# Shaping a minibinder against a DUF1870 family protein

A leucine on a loop lies at the heart of this site on the target, a DUF1870 family protein from Alphaproteobacteria. The binder is a helical miniprotein of 77 residues. Every structure and effect on binding described here is computed, not measured.

Target sequence: MTPAEFRVLREGLGLAERDVSMLTLATETQIKMWERGSEPVPEREGGLVADLDREVERRLAEALVRAVSREEITLKLFKNAMDFKKAGPDMSPIPPMLAYRCHCALVGRLARALRRDGKTVDIVYS

Starting binder: MSFEEVADKYRDYVHGSKDPKLKERLYEIARSGALWDLAVKAETGTDEEFAEAIKEAAKKYPELKEFFKQYLPEFVS

A model of the two together, with the target as the first chain:
């Protein structure tokens, strides 16, 4: 995994460097060094972020299947992590401390994919 | 105590471990969110609430007992 690929994965999941630090147990300084290209991205830590992206993509694929016959879709986005924790969907096996960020990324990816398929999509707060 | 202080101590413990099986288990505990919930309690709770959370975590994850003893001794009774 290249430094640029690592950064693209992190940002595409809506994760801050601190979130990746919690996931990987690397320091934020180490994560900055990987993304700058000052150090190579370790395979284990890069793999943890790639696994998270794969899970979001798996959920996206399932959601697209459920939406195939609908032409108008309303997607729900939680305003904040607190509201998501209270009433949001189960995001297992995504780690709980990252679940809200991944929810936001999933909703964004899903809206984009459905609109690309010609569907009418609204995103509203839940 | 701050979330960051607990997180830094845990990272130091995990990266200093020479036992690959223990190290892998400590990563699993972090990925479950259990450690970060404890770090939040350190920041938001009283010292007594944090000490109780440490006791609860040690029951559920015996692998954390040595971490608490070595890095957070003031909260282990």

The leucine is target Leu25, and binder Tyr10, Arg11, Val14, Tyr27, Ala30 and Trp36 initially gather around it. Each variant is compared with the reference, meaning the best design so far, beginning with the starting binder.

## 1. Position 3

Binder Phe3, in helix 1, rests against target Arg18 and Met22. What follows from changing phenylalanine 3 to threonine?

Predicted affinity falls, and Phe3 stays. The variant cannot be placed reliably on the target, so its contacts are unknown. A small polar side chain probably covers less of these long target residues than the ring does.

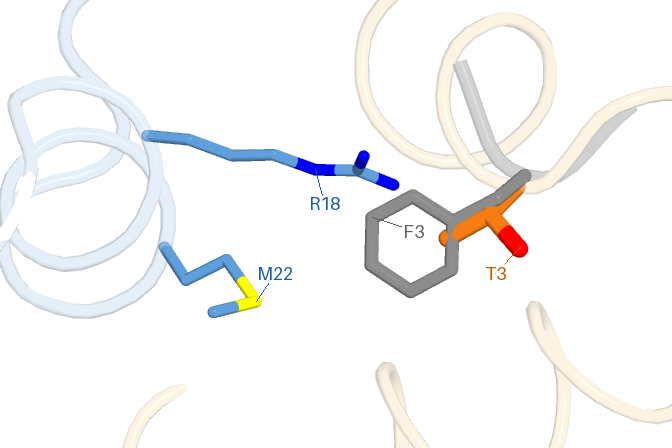
Phenylalanine 3 (gray) to threonine (orange), overlaid on the reference pose, with target Arg18 and Met22 in blue. Only one of the repeated predictions is pictured each time, with dashes for its possible hydrogen bonds; the text follows the consensus of the predictions, so the two can differ.

## 2. Position 30

In helix 2, binder Ala30 touches target Leu25. How does changing alanine 30 to asparagine fare?

Predicted affinity rises, and this variant becomes the reference. Asn30 still touches the leucine and adds a hydrogen bond to the backbone of target Met22. Binder Arg11 gains a bond to the backbone of target Leu25, while binder Trp36 loses contact with that residue. The added backbone bonds likely account for the gain.

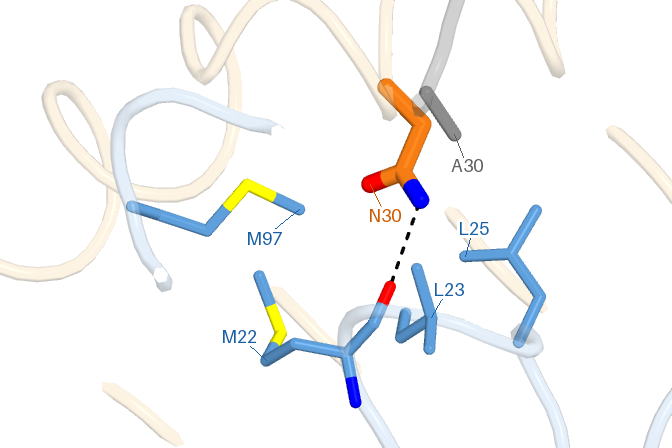
Alanine 30 to asparagine, with target Met22, Leu23, Leu25 and Met97.

## 3. Position 11

From helix 1, binder Arg11 hydrogen-bonds to target Ser21 and the backbone of Leu25 and Ala26, and lies along the target loop through Thr27. What is the effect of changing arginine 11 to glutamine?

The substitution lowers predicted affinity and is set aside. Gln11 only leans on target Leu25. Although glutamine can donate hydrogen bonds, it seems too short to reproduce the arginine's network.

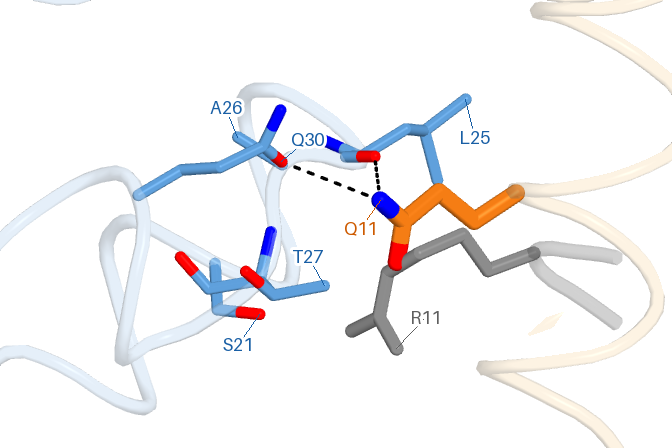
Arginine 11 to glutamine, beside target Ser21, Leu25, Ala26 and Thr27.

## 4. Position 30

Binder Asn30 bonds to the backbone of target Met22 and touches Leu25. What happens on changing asparagine 30 to leucine?

Predicted affinity falls, so Asn30 remains. No dependable model of the complex emerges. Leucine is similar in size but, like alanine, has no side-chain donor, which suggests that the amide's hydrogen bonding matters here.

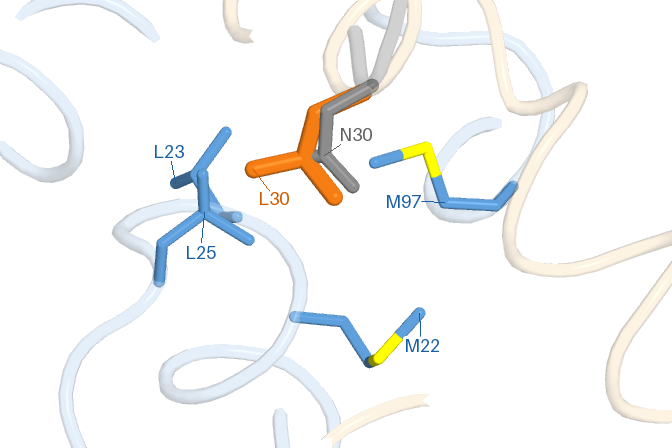
Asparagine 30 to leucine, superimposed on the reference pose, with target Met22, Leu23, Leu25 and Met97.

## 5. Position 11

Binder Arg11 links target Ser21 with the Leu25 loop. How does the design respond to changing arginine 11 to threonine?

Predicted affinity falls sharply, and the reference stands. The binding geometry is too uncertain to assign contacts. Threonine, short and branched near the backbone, presumably cannot span the distance that arginine covers.

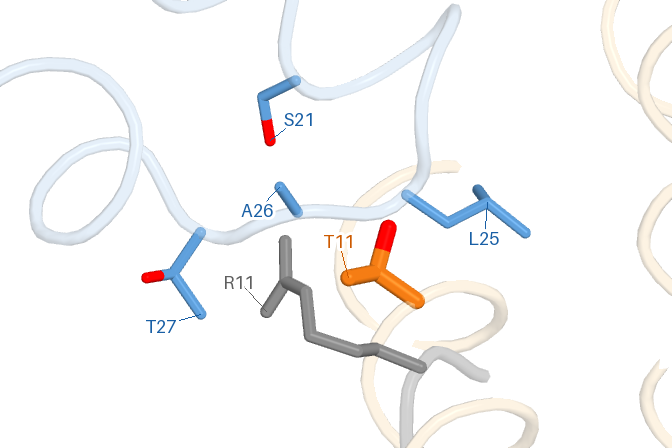
Arginine 11 to threonine, with target Ser21, Leu25, Ala26 and Thr27.

## 6. Position 15

Binder His15, in helix 1, hydrogen-bonds to the backbone of target Leu25. What comes of changing histidine 15 to glutamate?

The result is a fall in predicted affinity, and His15 is kept. Glu15 only grazes the leucine, and the bond is gone. If the partner is the backbone carbonyl, a carboxylate would have no hydrogen to offer it.

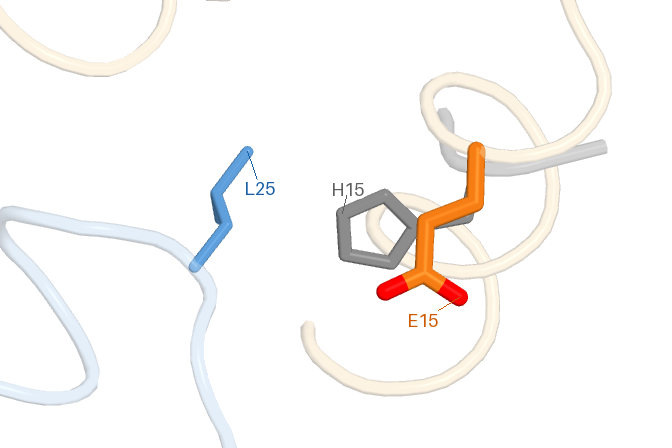
Histidine 15 to glutamate, next to target Leu25.

## 7. Position 11

Binder Arg11 bonds to target Ser21, Leu25 and Ala26. Where does changing arginine 11 to histidine lead?

Predicted affinity falls, leaving Arg11 in place. His11 still lies along target Leu25, Ala26 and Thr27 and bonds to the Leu25 backbone, but the bonds to Ser21 and Ala26 disappear. Covering the loop apparently supplies only part of what arginine offers.

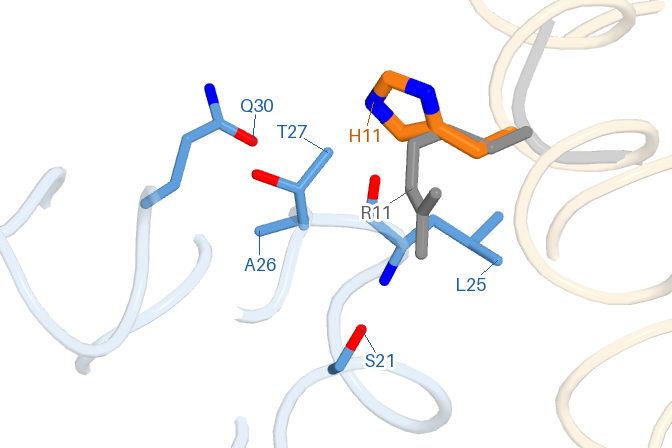
Arginine 11 to histidine, alongside target Ser21, Leu25, Ala26 and Thr27.

## 8. Position 36

In helix 3, binder Trp36 sits against target Met22 and Met97. What does changing tryptophan 36 to methionine do?

It lowers predicted affinity and is not carried forward. Met36 reaches target Met97 but not Met22. A slender, flexible chain probably covers this nonpolar patch less well than a broad indole ring.

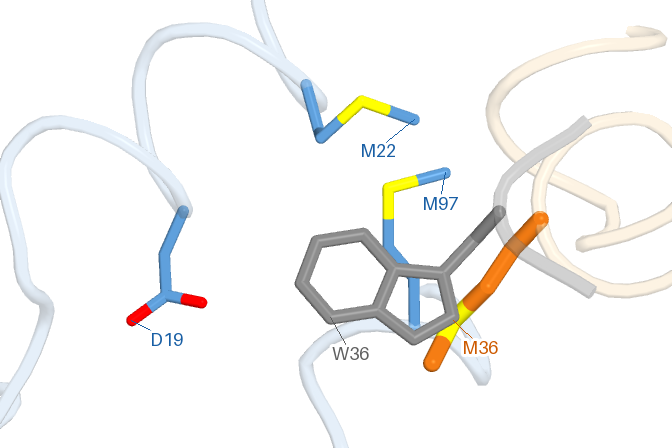
Tryptophan 36 to methionine, with target Asp19, Met22 and Met97.

## 9. Position 36

With binder Trp36 against the same target methionines, what results from changing tryptophan 36 to glutamate?

Predicted affinity falls, and the reference is unchanged. Glu36 contacts only target Met97. Lost surface is a likely cause, perhaps along with the cost of placing a charge against nonpolar atoms.

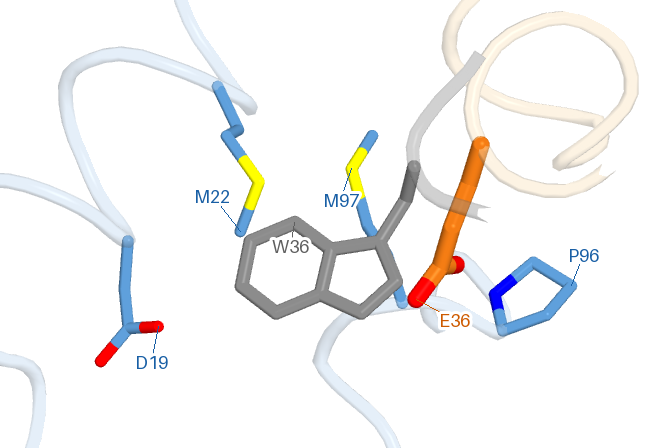
Tryptophan 36 to glutamate, near target Asp19, Met22, Pro96 and Met97.

## 10. Position 35

Binder Leu35, in helix 3, makes no consistent contact with the target. How does changing leucine 35 to arginine turn out?

Predicted affinity holds about level, and Leu35 stays. Arg35 bonds to the backbone of target Met22 and touches Met22 and Leu25. These added contacts do not explain the flat result, though the cost of ordering and partly burying an arginine may offset them.

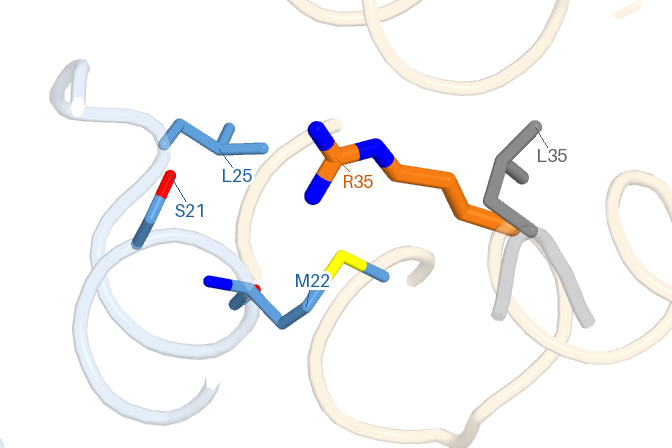
Leucine 35 to arginine, with target Ser21, Met22 and Leu25.

## 11. Position 7

Binder Ala7, in helix 1, just brushes target Met22. What follows from changing alanine 7 to tyrosine?

Predicted affinity rises steeply, making this the new reference. Tyr7 lies against both target Met22 and Leu25, while binder Trp36 trades contact with target Met22 for Pro96. The ring plausibly fills space that alanine leaves empty, burying more hydrophobic surface.

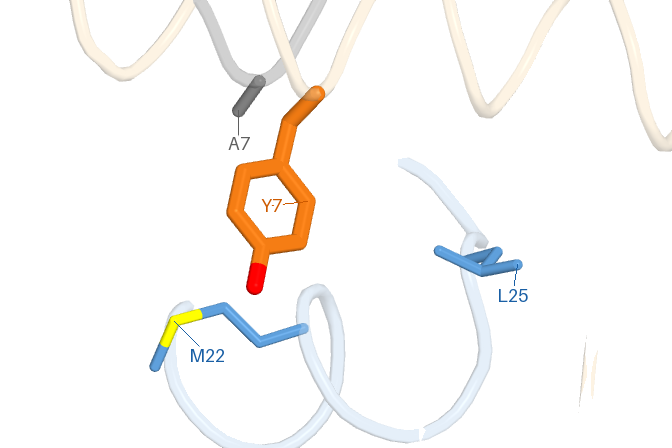
Alanine 7 to tyrosine, beside target Met22 and Leu25.

## 12. Position 10

Binder Tyr10, in helix 1, flanks target Leu25. What is the effect of changing tyrosine 10 to methionine?

There is little change in predicted affinity, and Tyr10 is retained. Met10 also touches the leucine, suggesting that another sizeable nonpolar group can serve. Binder Val14 loses contact with target Leu25, and binder Arg11 loses its Leu25 backbone bond and its packing against target Ala26, at no evident net cost.

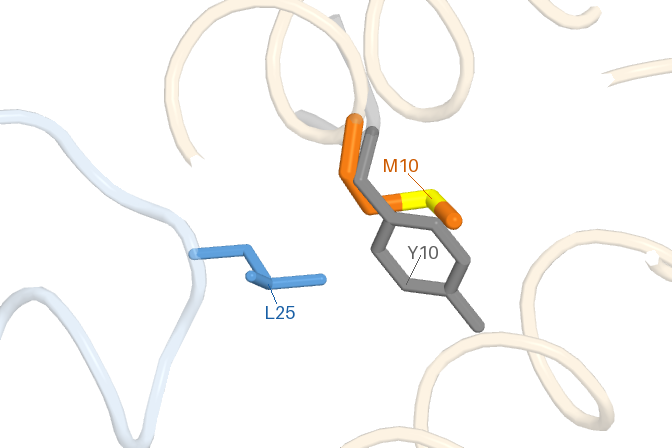
Tyrosine 10 to methionine, next to target Leu25.

## 13. Position 33

Binder Gly33, in the loop between helices 2 and 3, makes glancing contact with target Pro96. What happens on changing glycine 33 to methionine?

A large fall in predicted affinity keeps Gly33 in the reference. The variant has no trustworthy bound arrangement, so the cause is uncertain. A side chain might crowd the target, or the turn may need backbone angles that glycine adopts most easily.

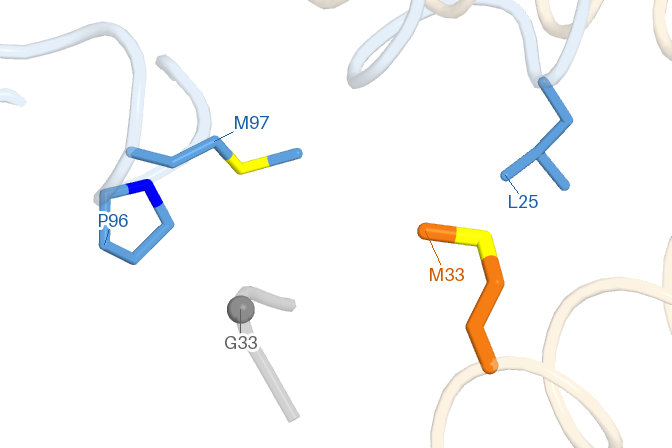
Glycine 33 to methionine, overlaid on the reference pose, with target Leu25, Pro96 and Met97.

## 14. Position 31

Binder Arg31, in helix 2, rests on target Leu48 and Pro95. How does changing arginine 31 to leucine fare?

Predicted affinity rises, and Leu31 joins the reference. It touches only target Leu48, and binder Glu24 loses its salt bridge to target Arg44, so the contacts alone do not explain the gain. Leucine may suit its nonpolar neighbor better. It may also relieve repulsion, since Arg31 lies near the like charge of target Arg44 in the starting design.

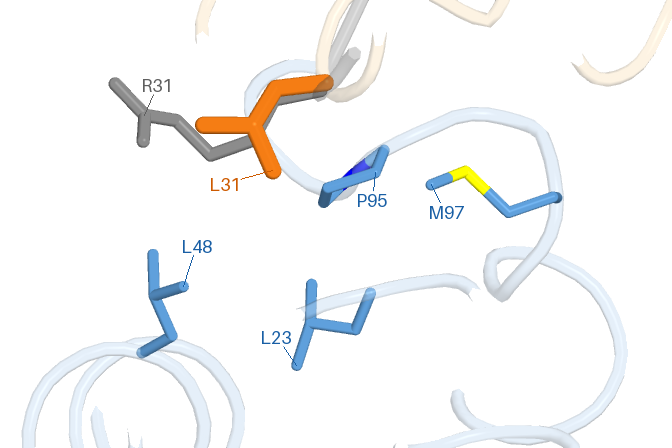
Arginine 31 to leucine, with target Leu23, Leu48, Pro95 and Met97.

## 15. Position 11

In this reference, binder Arg11 still bonds to target Ser21 and the backbone of Leu25 and Ala26. What comes of changing arginine 11 to valine?

Predicted affinity falls, and Arg11 stays. Val11 merely touches target Leu25, and binder Val14 loses its contact there. As with glutamine, threonine and histidine, the likely shortfall is the lack of arginine's combined reach and hydrogen bonding.

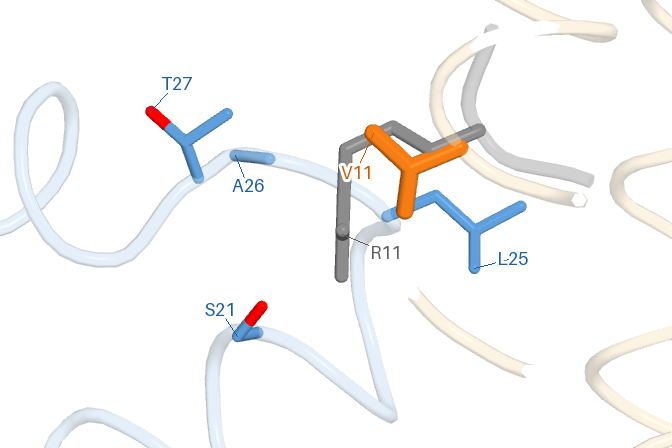
Arginine 11 to valine, beside target Ser21, Leu25, Ala26 and Thr27.

## 16. Position 36

Binder Trp36 now lies across target Lys85, Pro96 and Met97. What does changing tryptophan 36 to leucine do?

The variant's predicted affinity falls, and it is dropped. Leu36 keeps target Pro96 and Met97 but misses Lys85. Binder Leu31 picks up target Pro95, while binder Tyr7 loses target Leu25. Leucine appears too small to span the patch.

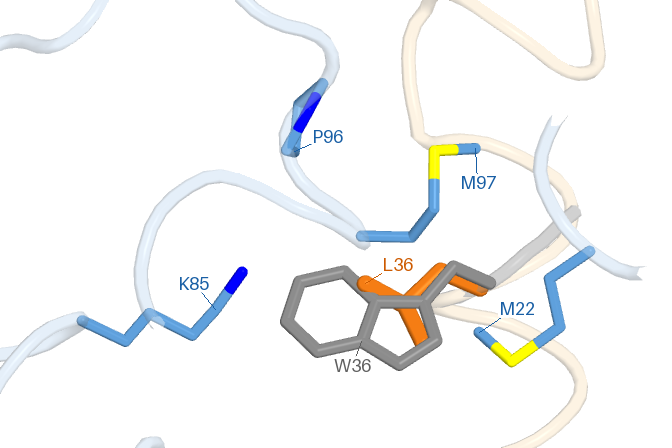
Tryptophan 36 to leucine, with target Met22, Lys85, Pro96 and Met97.

## 17. Position 36

Given binder Trp36's contacts with target Lys85, Pro96 and Met97, what results from changing tryptophan 36 to valine?

Predicted affinity falls, so Trp36 remains. Val36 reaches only target Met97. Every replacement tried here is smaller and touches less of the target, which points to the ring's breadth as the useful property.

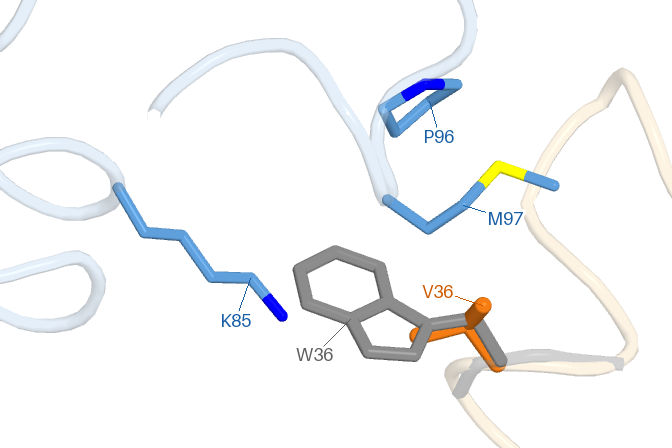
Tryptophan 36 to valine, near target Lys85, Pro96 and Met97.

## What the predictions favor

The best design combines alanine 7 to tyrosine, alanine 30 to asparagine and arginine 31 to leucine. Its predicted affinity is far above that of the start, and its interface is modelled with confidence.

Final binder: MSFEEVYDKYRDYVHGSKDPKLKERLYEINLSGALWDLAVKAETGTDEEFAEAIKEAAKKYPELKEFFKQYLPEFVS

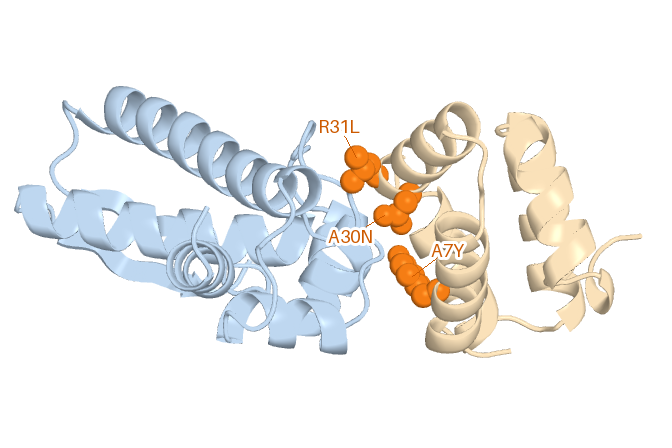
The final complex, with the target pale blue, the binder pale orange and side chains that differ from the start as orange spheres.

The predictions favor nonpolar cover over target Met22 and Leu25, with aromatic rings at binder positions 3 and 7. Binder Tyr10, Val14 and Tyr27 also surround the leucine, and methionine is tolerated at position 10. Nearby, the models prefer leucine at binder position 31 against target Leu48, and tryptophan at 36 across target Lys85, Pro96 and Met97.

They also favor hydrogen bonds to the target's backbone: binder Asn30 to Met22 and Leu23, binder His15 to Leu25, and binder Arg11 to Leu25 and Ala26, alongside its bond to target Ser21. Salt bridges join binder Glu4 and Asp37 to target Arg18 and Lys85 respectively, though no variant tests them.

On the binder, the predictions argue against shrinking positions 3, 11 or 36, removing the hydrogen-bonding partners of the target backbone at 15 or 30, and putting a bulky side chain in place of Gly33.